Side-chain swaps in a minibinder against an O-methyltransferase dimerisation domain

A lone tryptophan stands out on the largely helical surface of this target, a plant O-methyltransferase dimerisation domain-containing protein from Actinomycetes. It shares the site with many aliphatic residues and two arginines.

Target sequence: MSTATQTMEQHEIIWTLTNHVVVSRSVHVVAEFGVADHIDDEVVSVKQLASACAANPDALDRVLHLLAAHGIFERHADGYRHTEASRLLCTEHPRSMVPSPA

Starting 94-residue minibinder: PFILTEDDEDDIFFLFLTDLLSAKNPEEFSKVIKEFLKNYPDPEETLVKIFKVLLSLVDEFTEGLSEEEKEEMRIHVIIVAAAIYYMFKEVKEN

Backbone model:
Amino acid sequence: MSTATQTMEQHEIIWTLTNHVVVSRSVHVVAEFGVADHIDDEVVSVKQLASACAANPDALDRVLHLLAAHGIFERHADGYRHTEASRLLCTEHPRSMVPSPA
Amino acid sequence: PFILTEDDEDDIFFLFLTDLLSAKNPEEFSKVIKEFLKNYPDPEETLVKIFKVLLSLVDEFTEGLSEEEKEEMRIHVIIVAAAIYYMFKEVKEN
């Protein structure tokens, strides 16, 4: 294993912690705002989602962009749609992760 | 309080972290940092603010772990904050 490869692994370890805590908080925030419940089977625009959730559209887009990179929602030019993972954030899903006991 | 509704200072720095983590290549990383520097040009102040946000997140998600485990995680936060600071410094100098 080369020195360059070992250096990349050490950088991944450092960023792994940041990724875990930021993504986890992002999932919690999206669940708290009920974003998933406003997406049916189609792509829904960020403007429409933000209005429905009383959220700032820029903030919502930045959070959803990160979550989409992890397969939680699917990002399109005109908005977002569900993945299997994001459907778990719907309050009426049979295996919903929302709401969790406090 | 709520990341998606208010322009709280902690929300601003949390959202910056989401942008950094969404970046897929060095060009996108550099762009995120350059845009942030337009409104928050002091790297030392930014370091302190990001450190506070990261510590708060780590403390929240390590609740119930031993103090030794929490301390180990806080050391990692220091390393991440330092790495972000040097990225700011590089972008500002180039």

The binder's N-terminal loop lies against target Val29 and Phe33, its first helix reaches target Arg62, its third meets target Arg25, and its fourth covers target Ile14 and Trp15. All structures and binding outcomes here are computed, not measured. Each step makes swaps in the working design, the best binder up to that point.

1. L15E/S22M alters the first helix, where Leu15 rests on target Ala59 and Arg62, and Ser22 grazes target His65 and Leu66. The pair is predicted to weaken binding greatly. No reliable pose emerges, so contacts cannot explain the result, though a charge beside the target's Ala59 may be costly.

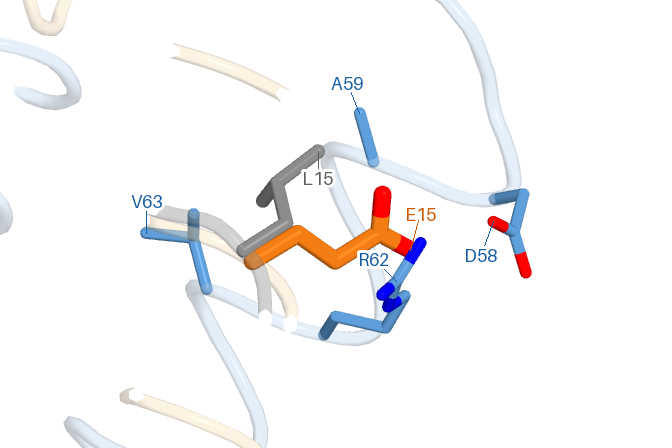
L15E laid onto the earlier pose near target Ala59 and Arg62, with the old side chain gray, the new one orange and target residues blue. In every panel, a dashed line is a polar contact in that particular model; the text follows the consensus of the predictions, so the two can differ.

2. L15M/S22M replaces the same leucine, on target Ala59 and Arg62, and the same serine with methionines. The predicted effect is strongly negative. Again the binder cannot be placed with confidence, so added charge cannot account for both failures, and either swap could be responsible.

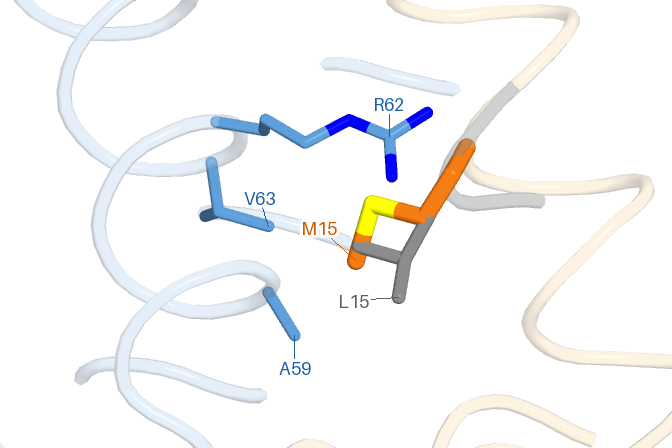
L15M beside target Ala59, Arg62 and Val63.

3. T18V/A83D changes binder Thr18, which touches target Leu66, and Ala83, which has no stable partner. The variant is predicted to strengthen binding and becomes the working design. Val18 meets target Arg62 as well as Leu66, while Asp83 lies against target Trp15 and hydrogen-bonds to it and His11. Valine plausibly suits a greasy patch, and the carboxylate suits the ring NH groups, but their contributions are not separated.

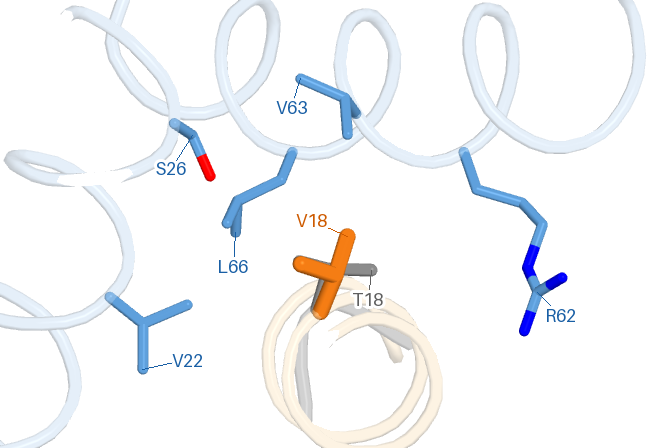
T18V among target Val22, Arg62, Val63 and Leu66.

4. I3P/T5L modifies the loop, where Ile3 touches target Val29 and Thr5 touches target Phe33. The swaps are predicted to be tolerated, with no real gain, and are not kept. Both new residues retain the old partners, suggesting that these positions are undemanding.

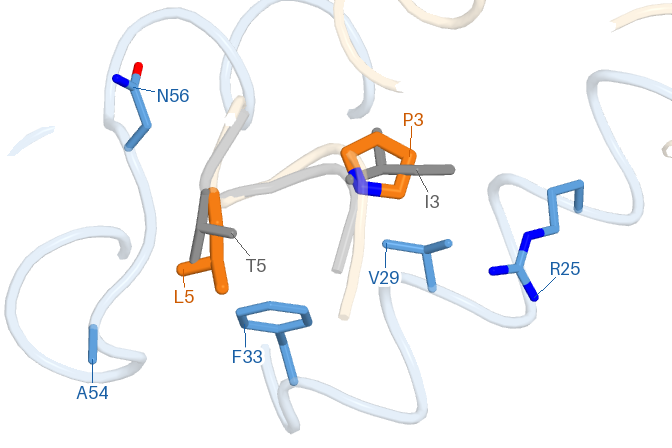
T5L and I3P near target Val29 and Phe33.

5. F2V/D83L replaces Phe2, on target Phe33, and Asp83, bonded to target His11 and Trp15. The result is inferior by the score. Val2 only brushes target Glu32 and Phe33, and Leu83 scarcely reaches target Ile14. Lost aromatic packing, lost hydrogen bonds or both may explain the decline.

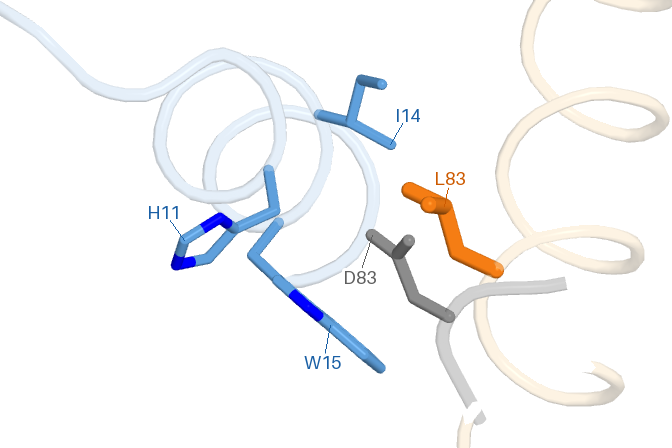
D83L beside target His11, Ile14 and Trp15.

6. E6D/F14P changes Glu6, which touches target Ala59 and pairs with Arg62 near the like-charged Asp58, and Phe14, which covers target Val22 and Arg25. By the model, this variant is far less likely to bind. Asp6 hydrogen-bonds to target Asn56 instead, and Pro14 makes no lasting contact. Besides removing a broad ring, proline may disturb the first helix.

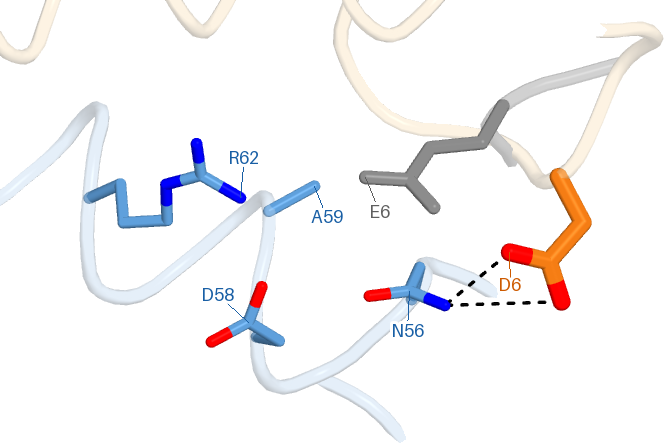
E6D near target Asn56, Asp58, Ala59 and Arg62.

7. I3P/L4N replaces Ile3, on target Val29, and Leu4, which nestles among target Val29, Phe33, Ala55, Ala59, Leu60 and Val63 and shares a backbone hydrogen bond with Asn56. The predicted effect is neutral, and the working design stands. Pro3 keeps its partner, but Asn4 touches only target Asn56. Binder Phe2 gains target Val29, Ala55 and Ala59, probably compensating for the missing leucine.

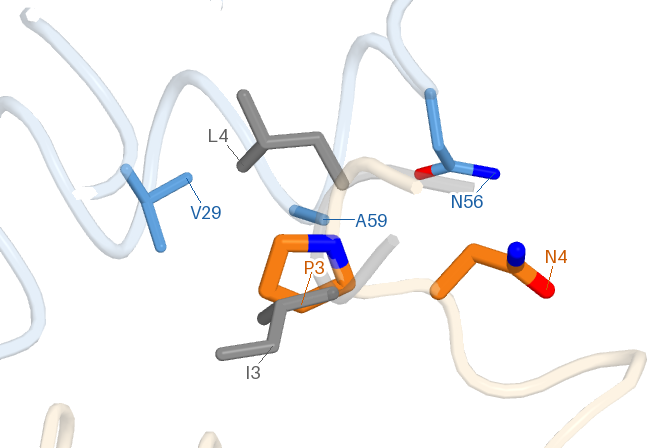
L4N and I3P near target Val29, Asn56 and Ala59, with the old binder laid onto the new pose.

8. I3L/F14N/K24F alters Ile3, on target Val29, Phe14, on target Val22 and Arg25, and Lys24, which has no regular contact. The combination is predicted to be severely damaging. Leu3 shifts to target Val63, Phe24 skims target Ala69, Asn14 holds nothing, and Asp83 loses its bond to target His11. As in step 6, removing the Phe14 ring is a plausible cause, though not an isolated one.

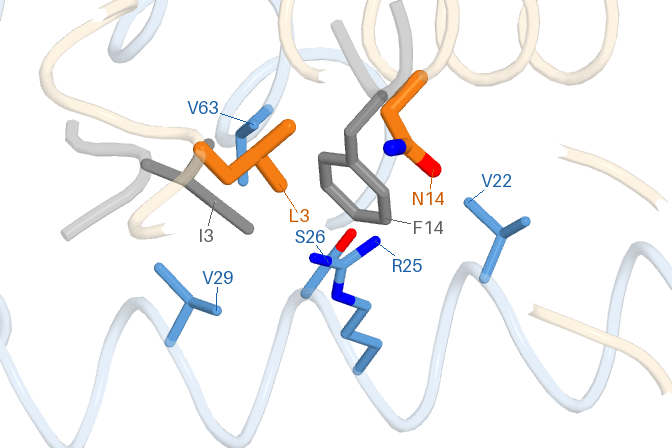
I3L and F14N near target Val22, Arg25, Val29 and Val63.

9. L21R/K24V exchanges Leu21, which lies against target Trp15, Asn19 and Val22, and the unengaged Lys24. Binding is predicted to weaken. Arg21 keeps target Asn19 and reaches Leu66 but leaves Trp15 and Val22, while binder Val24 remains unengaged. A long, charged side chain may fit this partly apolar spot poorly.

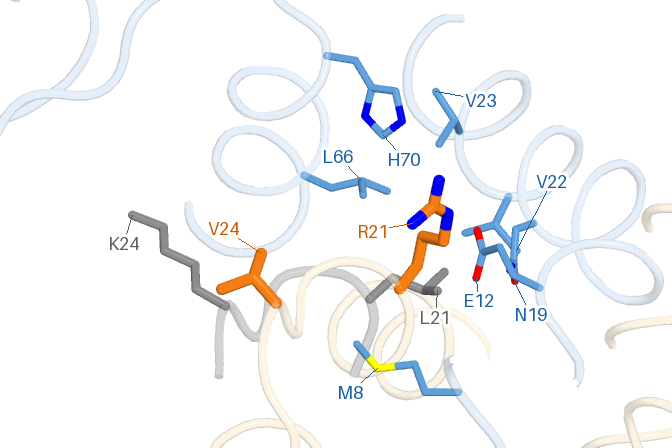
L21R and K24V near target Asn19, Val22 and Leu66.

10. L15M/D19L changes Leu15, on target Ala59 and Arg62, and Asp19, which forms a salt bridge with that arginine. The variant is far inferior by the score. Met15 adds target Val63, and Leu19 still touches the arginine but cannot pair with its charge. Extra apolar contact seems a poor substitute for the salt bridge, although methionine may carry its own cost.

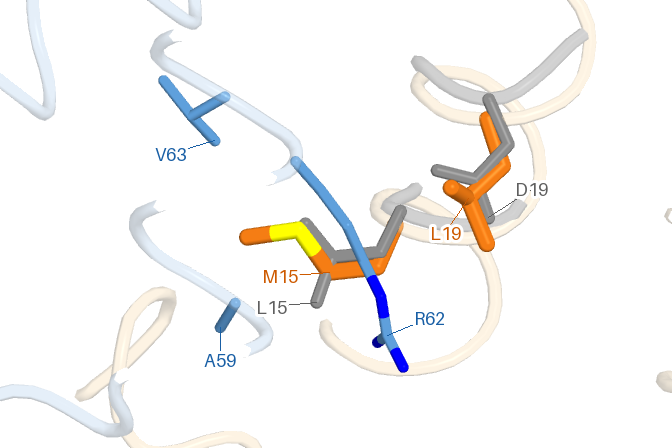
L15M and D19L against target Ala59, Arg62 and Val63.

11. F2W/I3R/L4M rebuilds the loop, where Phe2 meets target Phe33, Ile3 meets target Val29, and Leu4 fills the adjoining pocket. The predicted effect is negative. Trp2 moves to target Val29, Arg3 hardly engages, and Met4 loses target Ala55, Val63 and the backbone bond to Asn56. The loop probably sits less snugly.

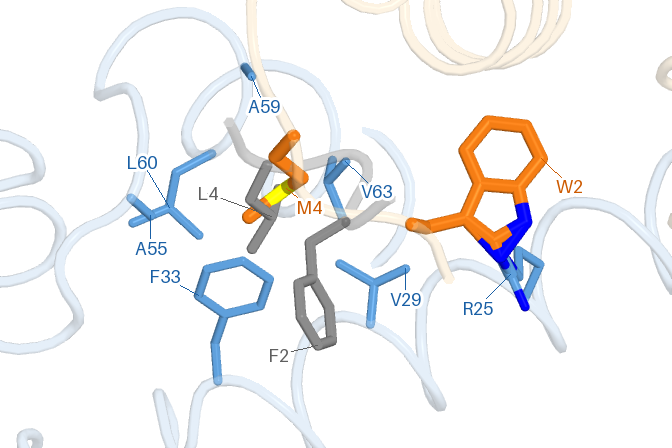
L4M and F2W among target Val29, Phe33, Ala59 and Leu60.

12. F2E/L4F again replaces Phe2, on target Phe33, and the pocket-filling Leu4. The model makes this variant less likely to bind. Glu2 only skirts target Ala54 to Asn56, and Phe4 touches target Val29, Ala59 and Val63 without the backbone bond. Unlike in step 7, position 2 has no ring with which to compensate, which may matter.

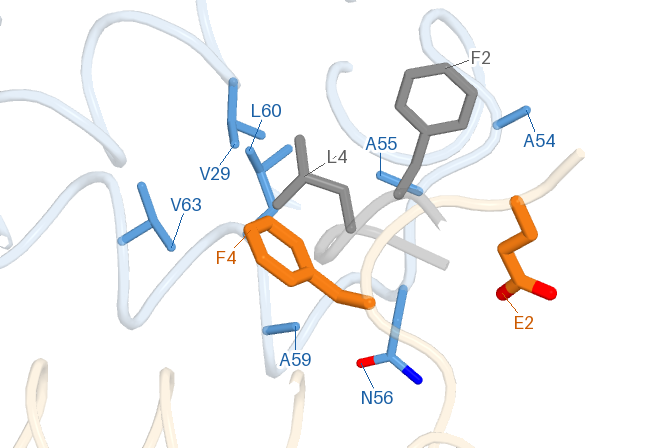
L4F and F2E near target Val29, Asn56, Ala59 and Val63.

13. N25T/F29K/E60D alters binder Asn25 and Phe29, neither in steady contact, and Glu60, which pairs with target Arg25 from the third helix. The set is superior by the score, and all three swaps are carried forward. Asp60 preserves the salt bridge, while Thr25 and Lys29 find no partner, so the contacts leave the gain unexplained.

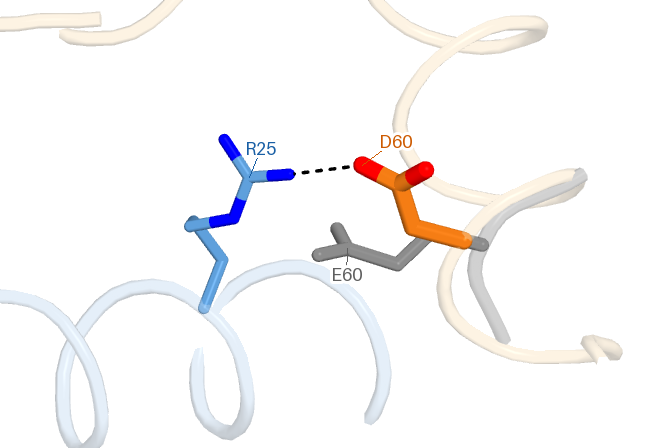
E60D beside target Arg25.

14. L15D/V18L/L21A changes three first-helix residues: Leu15 on target Ala59 and Arg62, Val18 on target Arg62 and Leu66, and Leu21 on target Trp15, Asn19 and Val22. It is predicted to weaken binding sharply. There is no trustworthy pose to inspect, but the acid at binder position 15 recalls step 1 and may again be at fault.

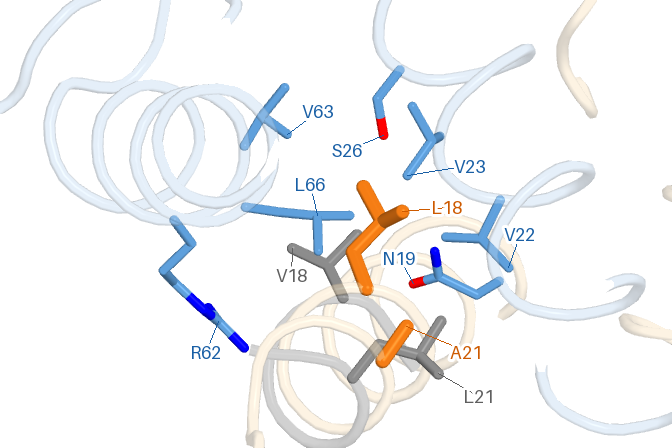
V18L and L21A laid onto the earlier pose near target Asn19, Val22, Arg62 and Leu66.

15. P1S/L21A replaces the free terminal Pro1 and Leu21, on target Trp15, Asn19 and Val22. The pair is predicted to be advantageous and enters the working design. Ser1 stays free, and Ala21 touches target Asn19 and Leu66. Binder Leu17, Val18 and Lys29 gain target Val22, Val63 and Trp15, respectively. The smaller side chain may let its neighbours settle closer, and it now seems unlikely that alanine alone spoiled step 14.

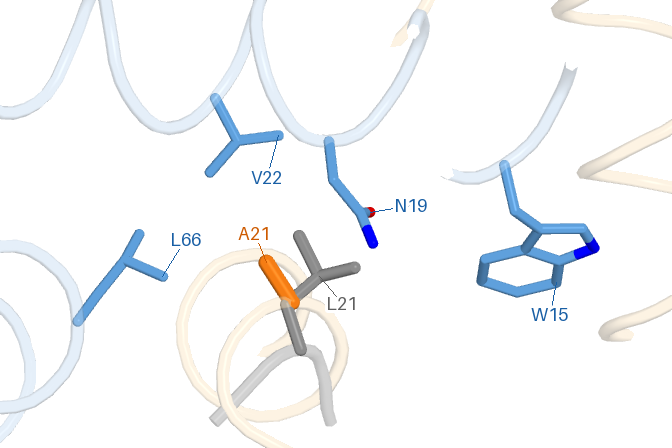
L21A among target Trp15, Asn19, Val22 and Leu66.

16. S22L/V80T changes Ser22, at the fringe of target His65 and Leu66, and fourth-helix Val80, on target Trp15 and Thr18. The predicted effect is negative. Leu22 now rests on both its neighbours and Thr80 adds a hydrogen bond to target Thr18, while binder Val58 leaves target Val21. The new bond may not repay the cost of taking a hydroxyl out of water.

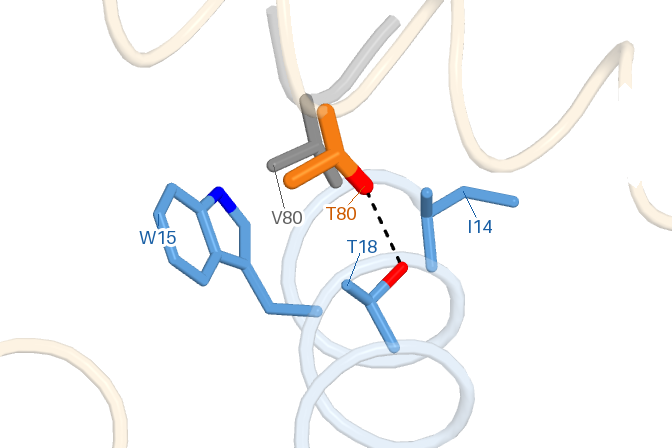
V80T beside target Ile14, Trp15 and Thr18.

17. L4M/L15E/V58L replaces Leu4 in its pocket, Leu15 on target Ala59, and Val58 on target Val21. By the model, the variant is much less likely to bind. Its placement is uncertain, as with both earlier variants carrying an acid at binder position 15, which points to that charge without proving it responsible.

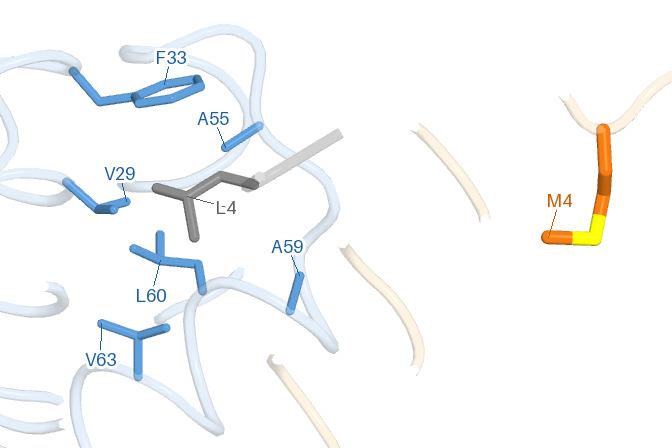
L4M laid onto the earlier pose among target Val29, Phe33, Ala59 and Leu60.

18. E6L/L15M/L17F alters Glu6, on target Ala59 and paired with Arg62, Leu15, also on target Ala59, and binder Leu17, on target Val22. The swaps are predicted to be damaging. Leu6 touches target Asn56 and Ala59, Met15 adds target Arg62 and Val63, and Phe17 keeps its partner. Losing the salt bridge may outweigh relief from the repulsion of target Asp58, or the bulkier helix residues may fit less well.

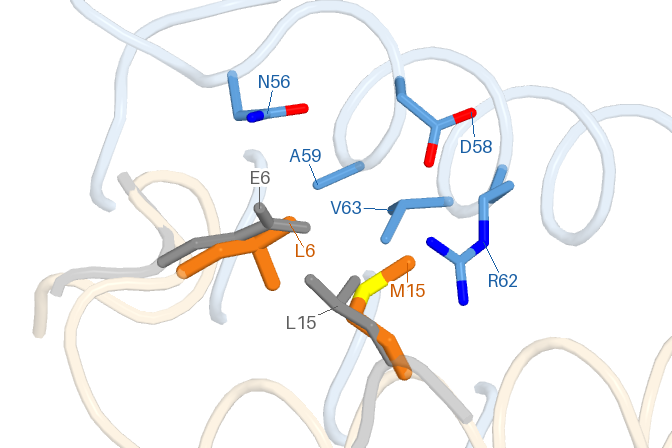
E6L and L15M near target Asn56, Asp58, Ala59 and Arg62.

19. I3P/V80T changes Ile3, on target Val29, and Val80, on target Trp15 and Thr18. The variant is inferior by the score. Thr80 again bonds to target Thr18, but Pro3 disengages, and binder Phe14 and Val58 lose target Val22 and Val21, respectively. Since I3P is tolerated in steps 4 and 7, the threonine shared with step 16 is the likelier cause.

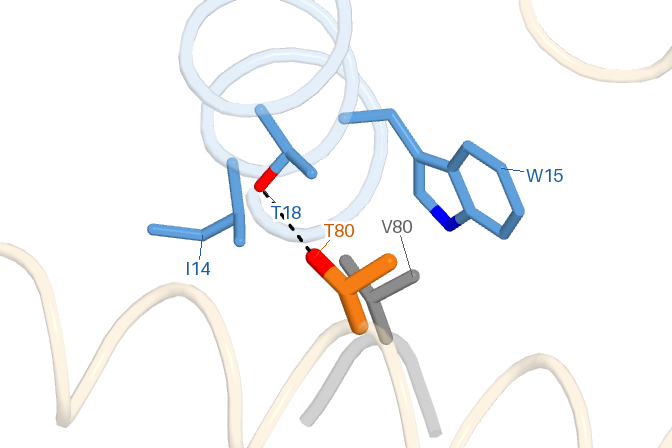
V80T with target Ile14, Trp15 and Thr18.

The best design overall comes from step 15 and carries P1S/T18V/L21A/N25T/F29K/E60D/A83D. It is far superior to the start by the score, and its interface is predicted with confidence.

Final sequence: SFILTEDDEDDIFFLFLVDLASAKTPEEKSKVIKEFLKNYPDPEETLVKIFKVLLSLVDDFTEGLSEEEKEEMRIHVIIVAADIYYMFKEVKEN

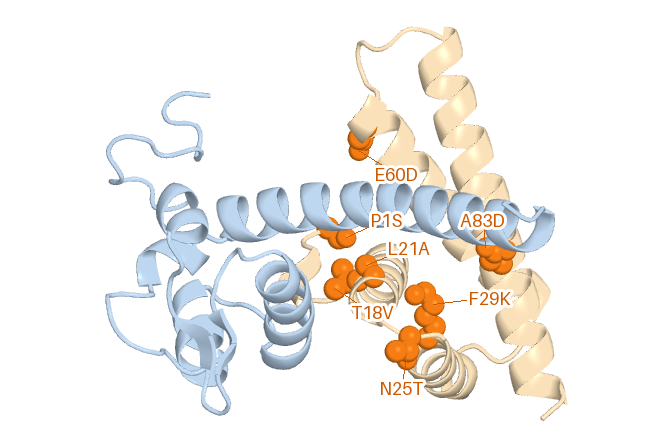
The final complex, with the target pale blue, the binder pale orange and side chains that differ from the start as orange spheres.

The predictions favor an apolar helical face bordered by matched polar groups, although every preference is inferred from swaps made in combination. On the binder's first helix, they favor an aromatic Phe14 over target Val22 and Arg25, Leu15 against target Ala59, and compact Val18 and Ala21 near target Leu66. In the loop, they favor a hydrophobic side chain in the pocket by target Val29 and Phe33, supplied by Leu4 or apparently by Phe2 in its stead.

Around the target's Trp15, the favored binder offers apolar Val80, with Asp83 accepting hydrogen bonds from that tryptophan and target His11. Acids face the target's arginines: Glu6 and Asp19 for Arg62, and Asp60 for Arg25. The predictions disfavor variants that remove binder Phe2 or Phe14, replace Leu15 (especially with an acid), put arginine at position 21, enlarge Ser22, put threonine at position 80, or trade an interface acid for leucine.